The target is IAB91_04435, a UPF0102 family protein from Bacteroidales. Its binding site spans helices, strands and loops, with hydrophobic side chains lying among polar and charged ones.

Target sequence: MDGKAKKKTGKEGEDEACRFLIDKGHTILERNWRSGHLEIDIISMDMDGIHFVEVKTRRPPMQGNPEESVTAGKQRRIAAAAARYLATRQGRAIGDMECMFDIISIIITGDGDKTVRYYPAAYYPVFV

The starting design is a 68-residue minibinder with two helices: MTKEEKIKEYEKIYFALYAARNYLNQQYGITKEEGNDQEKLAKIAAAISTVEALMDEVSAILDYLESQ

The predicted pose of the binder on its target:
Amino acid sequence: MDGKAKKKTGKEGEDEACRFLIDKGHTILERNWRSGHLEIDIISMDMDGIHFVEVKTRRPPMQGNPEESVTAGKQRRIAAAAARYLATRQGRAIGDMECMFDIISIIITGDGDKTVRYYPAAYYPVFV
Amino acid sequence: MTKEEKIKEYEKIYFALYAARNYLNQQYGITKEEGNDQEKLAKIAAAISTVEALMDEVSAILDYLESQ
């Protein structure tokens, strides 16, 4: 898959993830939030607190649906990014709220249909 | 209130404005998708601008308090 097609697929998946979260009552606070080389795909909030969301987008052909997980290394990078966000002016007020690390899996079929699987509080990284 | 307590209160105000601005951005997107009502979109955009101006003012207050 060339870089242009991969970028379009990732954006399409992220757009769907945002729609899904909005429909569940989240307010989207940030998309593609970056601090240096660290990145968080979506930052949102709901009644339970703040969600740092990783979006995994896939397009067939693929065999089966593997368990949705984030590697330990990726978890550490996301935790570092979250810590930087919490140090920003807007993030300092959030520090007393519950923070959760979520995964959304988006499968986009050839006819454009999208399957969304949401794993709230999928992991508990150690903040660094 | 102490200076530190004032700073924490203004930080809460800042977050409330930031969250409100982001909620209005969502409503803008929904309005565009559901009917593209240009008059409503213009009113939401104006509300966003007003909230962003308030965020700037609260940020300036925080800058001042933090410099003391």

All structures and binding effects here are computed estimates, untested by experiment. Each variant edits the binder and is compared with the parent, the best design so far.

## Position 11

Problem: Would glutamate 11 to aspartate tighten or loosen the grip on the target?

Solution: Tighten it, the prediction says. On the first helix, Glu11 only grazes the target's Arg92 and Ala93. The shorter Asp11 rests against Arg92 and forms a salt bridge, apparently placing the same charge better. Binder Tyr18 also gains a hydrogen bond to the target's Leu29 backbone, while binder Phe15 leaves Ala93. This variant becomes the parent.

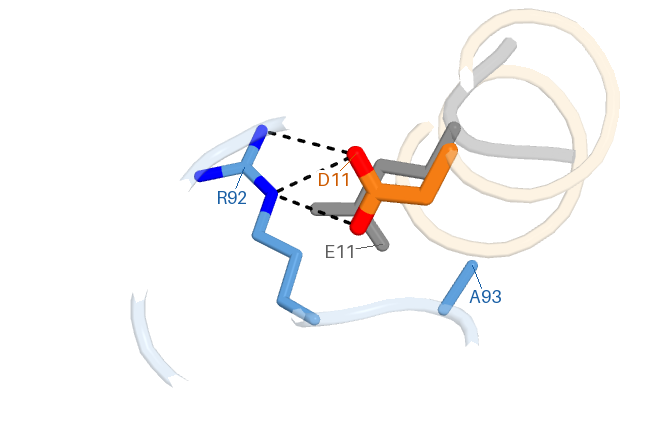
Glutamate 11 to aspartate beside target Arg92 and Ala93, with the old side chain gray, the new one orange and target residues blue. The close-ups each come from a single predicted structure, whose polar contacts are dashed; some don't hold up in repeat predictions, and the text doesn't count them.

## Position 22

Problem: Would asparagine 22 to isoleucine make a stronger or weaker binding candidate?

Solution: Far weaker, by prediction. In the first helix, Asn22 touches the target's Leu29 and hydrogen-bonds to its backbone. The variant has no reliable bound structure, perhaps because branched isoleucine fits poorly so near the target strand.

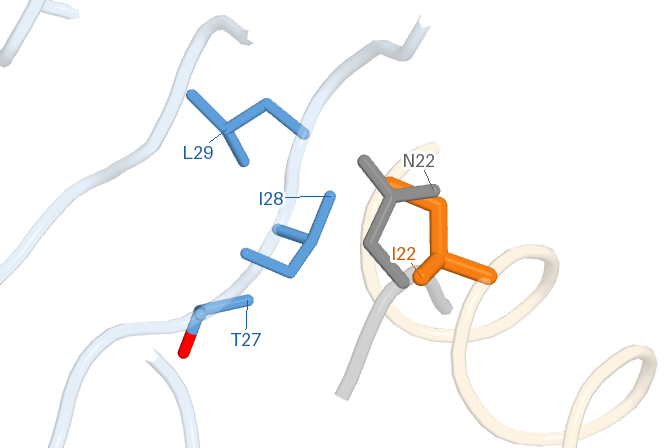
Asparagine 22 to isoleucine beside target Thr27, Ile28 and Leu29.

## Positions 42 and 61

Problem: With alanine 42 to lysine and isoleucine 61 to lysine, is binding better or worse than the parent's?

Solution: Neither; predicted binding is about the same. Both positions lie on the second helix, without lasting target contact before or after. The parent stays.

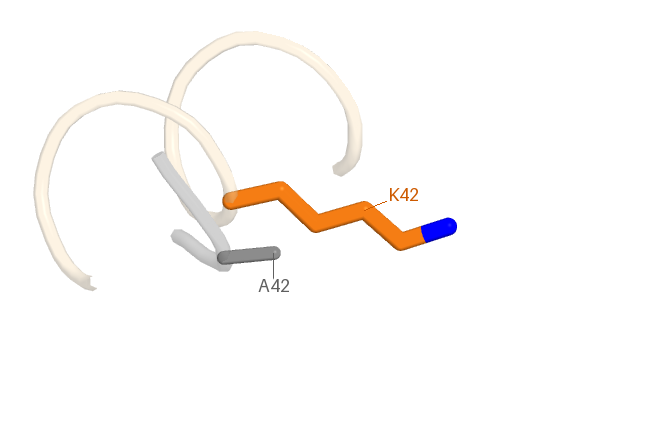
Alanine 42 to lysine, with no target residue close enough to draw.

## Positions 19 and 66

Problem: Which binds more strongly, the parent or a variant with alanine 19 to lysine and glutamate 66 to lysine?

Solution: The parent, by a wide predicted margin. Binder Ala19 skims the target's Thr27, Leu29 and Met45, while Glu66, on the second helix, forms salt bridges with target Arg89 and Arg92. The variant cannot be placed confidently. Crowding at 19, charge repulsion at 66, or both could be responsible.

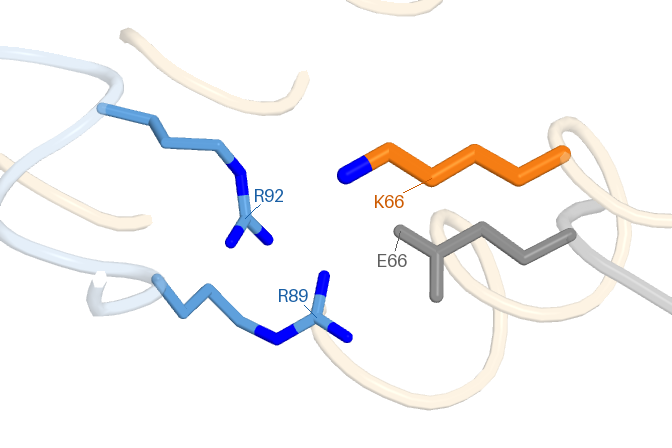
Glutamate 66 to lysine beside target Arg89 and Arg92.

## Position 34

Problem: Is glutamate 34 to arginine beneficial, detrimental or neutral?

Solution: Neutral, as modeled. Neither side chain steadily engages the target from this loop position, which may be why reversing the charge matters little. The parent stays.

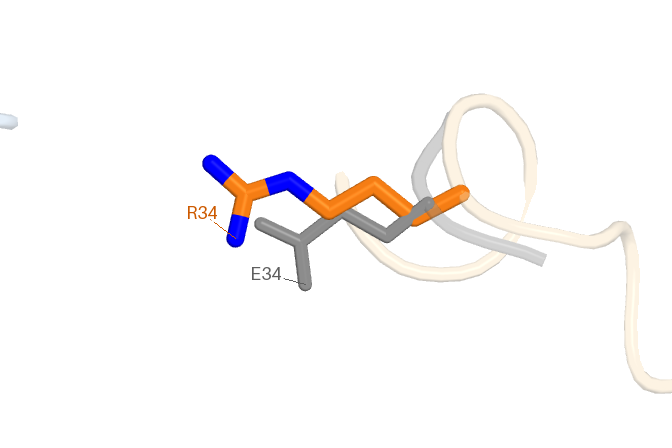
Glutamate 34 to arginine, with no target residue close enough to draw.

## Position 18

Problem: Does tyrosine 18 to serine improve binding?

Solution: No, predicted binding is far worse. From the first helix, Tyr18 lies against the target's Leu29 and Gln90 and hydrogen-bonds to its Glu30, Tyr85 and Leu29 backbone. Serine keeps a hydroxyl but probably cannot reach these partners, and no dependable complex emerges.

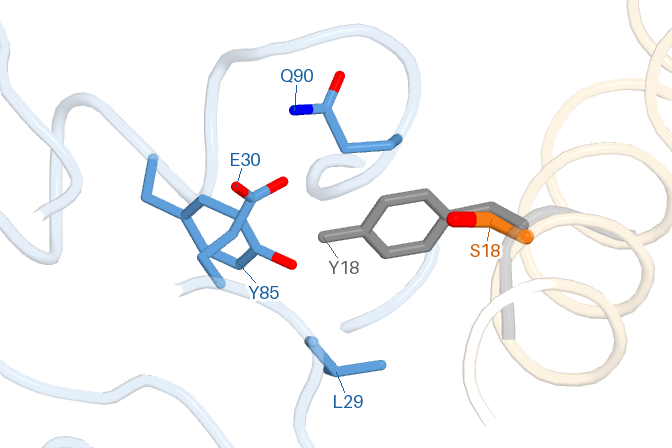
Tyrosine 18 to serine, overlaid on the parent's pose beside target Leu29, Glu30, Tyr85 and Gln90.

## Position 26

Problem: Would glutamine 26 to methionine tighten or loosen the grip?

Solution: Loosen it greatly, in the model. Gln26, on the first helix, touches target Ile22 and Thr27 and hydrogen-bonds to the Ile28 backbone. Methionine contacts Ile22 and Ile28 but loses that bond, suggesting that hydrophobic contact cannot replace the amide here.

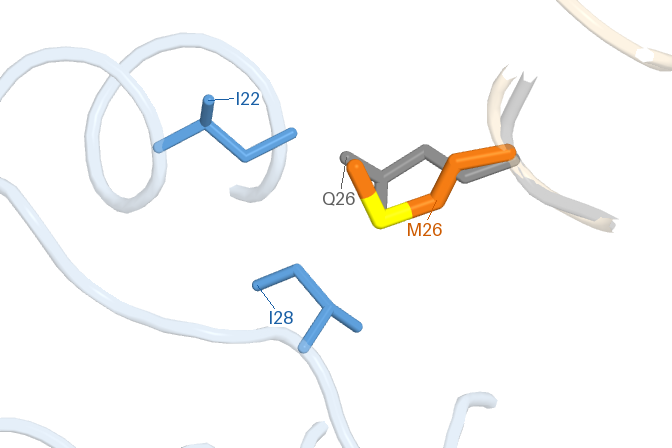
Glutamine 26 to methionine beside target Ile22 and Ile28, with the parent overlaid on the new pose.

## Positions 18 and 30

Problem: Would tyrosine 18 to threonine with isoleucine 30 to asparagine make a stronger or weaker candidate?

Solution: A much weaker one is predicted, with no trustworthy placement. Threonine lacks the ring that meets target Leu29 and Gln90. Binder Ile30, on the first helix, only brushes target Ile22, and its share of the loss is unclear.

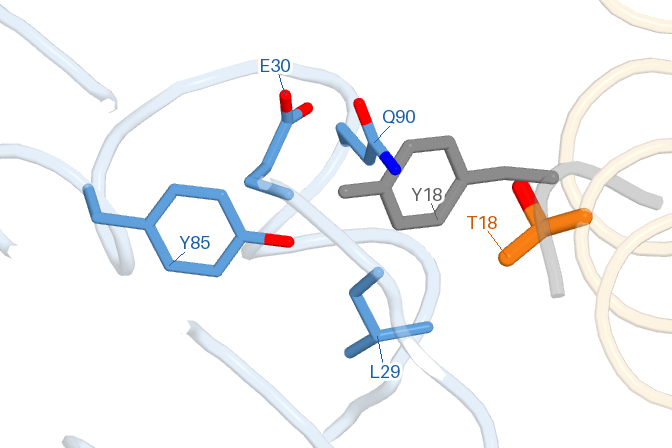
Tyrosine 18 to threonine beside target Leu29, Glu30, Tyr85 and Gln90.

## Position 18 again

Problem: Would a tyrosine 18 to methionine variant bind better or worse than the parent?

Solution: Far worse, by prediction, and its position on the target is uncertain. Methionine offers hydrophobic bulk but no ring, and no hydroxyl for target Glu30 and Tyr85. Bulk alone seems insufficient.

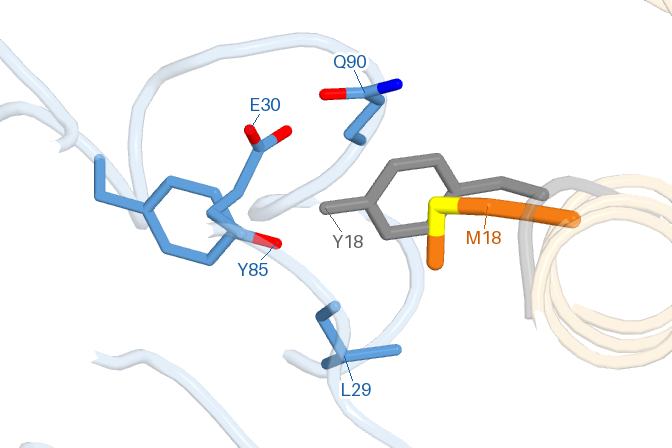
Tyrosine 18 to methionine beside target Leu29, Glu30, Tyr85 and Gln90.

## Positions 18 and 63

Problem: How does tyrosine 18 to serine with aspartate 63 to alanine rank against the parent?

Solution: The parent is expected to bind far more strongly. Alanine removes a second-helix charge that pairs with target Arg89, and no convincing complex results. Ser18 is already damaging alone, so this says little about Asp63.

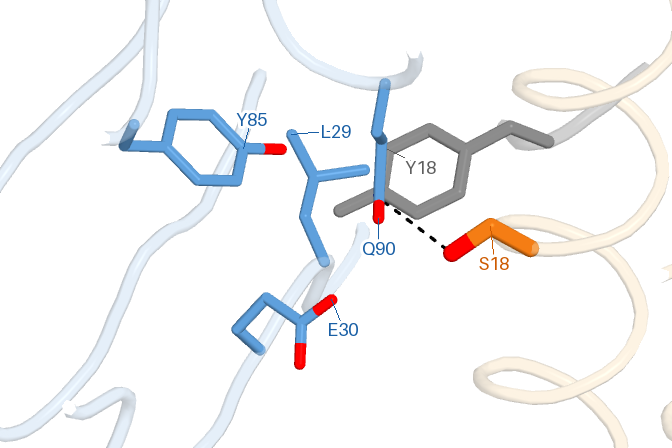
Tyrosine 18 to serine beside target Leu29, Glu30, Tyr85 and Gln90.

## Positions 3 and 22

Problem: Is lysine 3 to arginine with asparagine 22 to alanine beneficial, detrimental or neutral?

Solution: Beneficial, as computed. Ala22 still nestles against target Leu29, although binder positions 22 and 18 both lose their hydrogen bonds to its backbone. Position 3 has no steady contact either way. Small, helix-friendly alanine may fit where isoleucine does not, but neither edit is tested alone. Both carry forward.

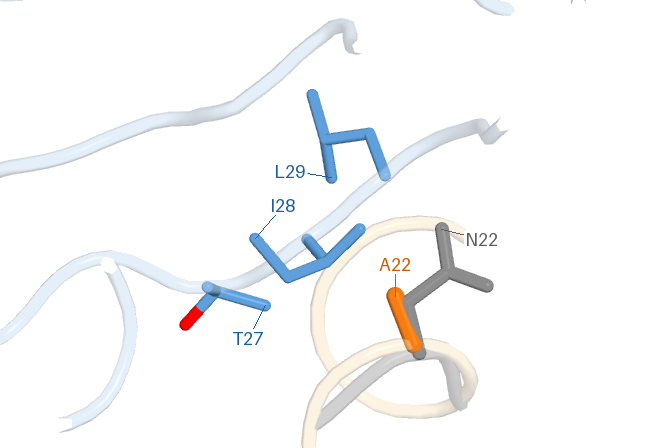
Asparagine 22 to alanine beside target Thr27, Ile28 and Leu29.

## Positions 11 and 15

Problem: Does aspartate 11 to proline with phenylalanine 15 to serine improve binding?

Solution: No, predicted binding falls sharply. Proline loses the salt bridge to target Arg92 and may distort the first helix. Serine trades Phe15's hydrophobic contacts with target Met45 and Ile94 for contact with Ala93 and a hydrogen bond to its backbone. Binder Arg21 gains a salt bridge to target Glu30, but binder Ala22 and Gln26 lose contacts, suggesting that the helix shifts.

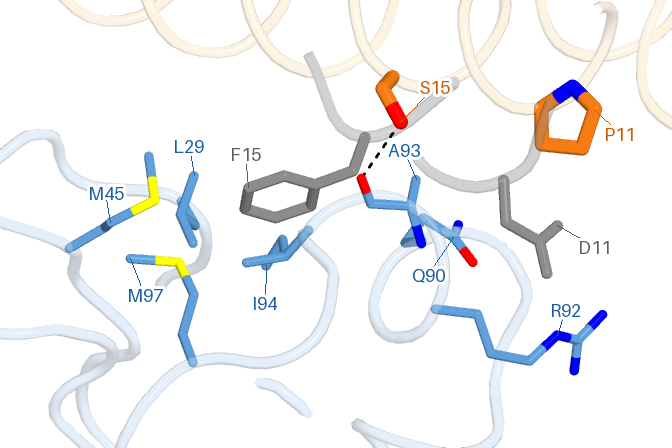
Phenylalanine 15 to serine and aspartate 11 to proline near target Met45, Arg92, Ala93 and Ile94.

## Positions 53 and 59

Problem: Would alanine 53 to glutamate with serine 59 to aspartate tighten or loosen the grip?

Solution: Neither, the model suggests. On the second helix, position 53 stays uninvolved. Asp59 keeps a backbone hydrogen bond with target Arg89 and replaces serine's other bond with packing and a salt bridge. That arginine already pairs with binder Asp63 and Glu66, so another acid may add little. The parent stays.

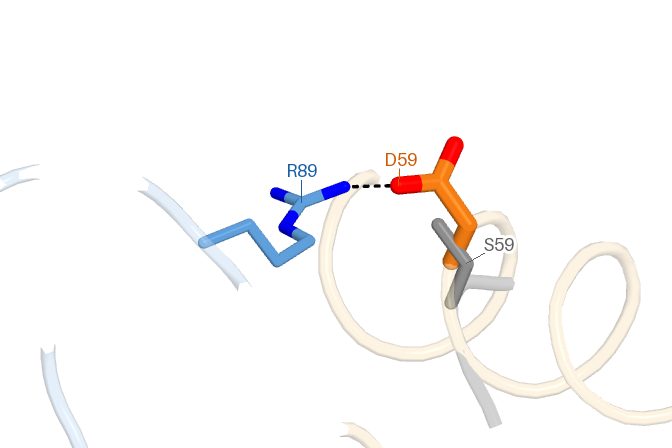
Serine 59 to aspartate beside target Arg89.

## Positions 18 and 66

Problem: Would tyrosine 18 to glutamine with glutamate 66 to lysine make a stronger or weaker candidate?

Solution: Far weaker, by prediction, with no reliable binding arrangement. Glutamine can hydrogen-bond but lacks tyrosine's ring, while lysine puts positive charge where Glu66 pairs with target Arg89 and Arg92. Either could contribute.

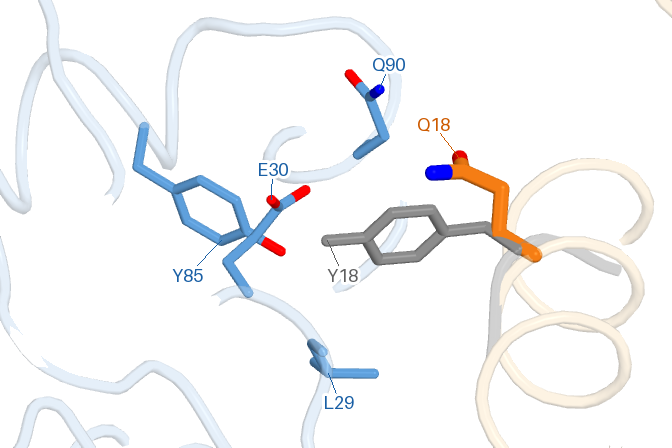
Tyrosine 18 to glutamine beside target Leu29, Glu30, Tyr85 and Gln90.

## Positions 30 and 34

Problem: With isoleucine 30 to leucine and glutamate 34 to arginine, is binding better or worse than the parent's?

Solution: Better, as modeled, though the contacts do not explain why. Leu30 grazes target Ile22 just as isoleucine does, and Arg34 finds no steady partner. Arg34 alone is neutral in an earlier parent, which points tentatively to leucine or the combination. Both edits carry forward.

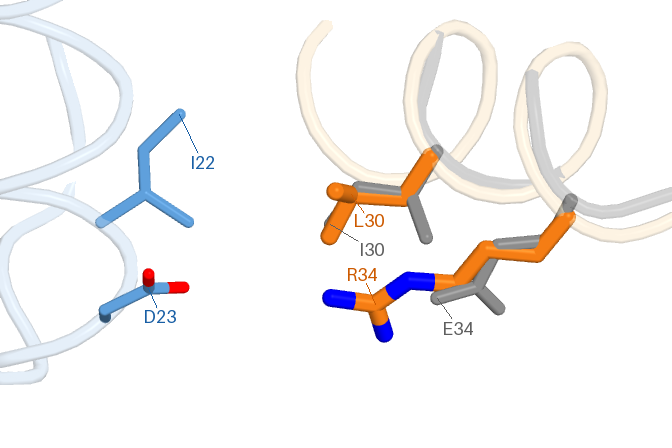
Isoleucine 30 to leucine and glutamate 34 to arginine near target Ile22 and Asp23.

## Positions 18 and 26

Problem: How does tyrosine 18 to leucine with glutamine 26 to aspartate rank against the parent?

Solution: The parent's predicted binding is much stronger. Leu18 keeps contact with target Gln90 but loses Leu29 and the hydrogen bonds to Glu30 and Tyr85. The shorter Asp26 bonds to the target backbone at Ile28 but no longer at His26. Gains elsewhere, including a salt bridge from binder Arg34 to target Asp23, apparently cannot compensate.

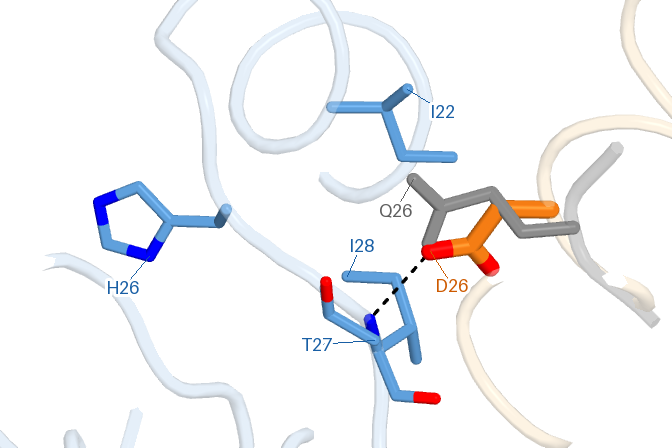
Glutamine 26 to aspartate beside target Ile22, His26, Thr27 and Ile28.

## Position 60

Problem: Is alanine 60 to lysine beneficial, detrimental or neutral?

Solution: Neutral, by prediction. Neither residue at this second-helix position makes sustained target contact, and the parent stays.

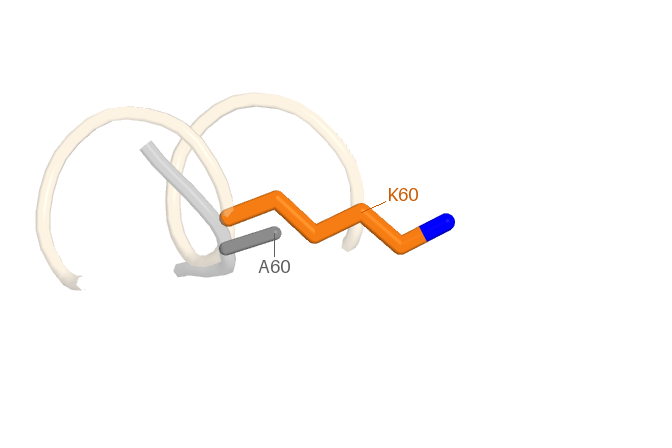
Alanine 60 to lysine, with no target residue close enough to draw.

## What this target wants

The best design carries Arg3, Asp11, Ala22, Leu30 and Arg34. It is predicted to bind far better than the start, with a confidently modeled interface.

Final sequence: MTREEKIKEYDKIYFALYAARAYLNQQYGLTKERGNDQEKLAKIAAAISTVEALMDEVSAILDYLESQ

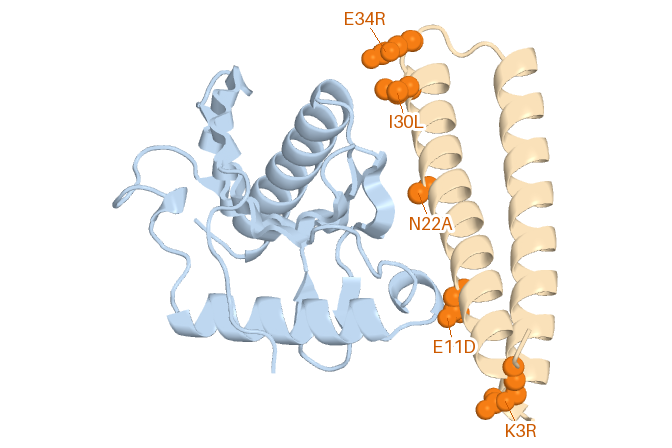
The final complex, with the target pale blue, the binder pale orange and side chains that differ from the start as orange spheres.

On the binder's first helix, the predictions favor tyrosine at 18, with a ring for target Leu29 and Gln90 and a hydroxyl for Glu30 and Tyr85. They also favor glutamine at 26 to bond with the target backbone and, less certainly, a small residue at 22 and leucine at 30. Binder Phe15 covers the target's hydrophobic Met45, Ile94 and Met97, while binder Tyr14 rests on its Arg89 and Gln90.

Around that core, the favored design meets target arginines with acids: Asp11 pairs with Arg92, Glu33 with Arg19, Asp63 with Arg89, and Glu66 with both Arg89 and Arg92. Binder Ser59 and Leu62 also help hold Arg89.

The predictions argue against replacing Tyr18, or placing isoleucine at 22 or methionine at 26. Lysine at 19 or 66, proline at 11 and serine at 15 are also suspect, though seen only in paired edits. Positions away from the interface appear to tolerate charged side chains.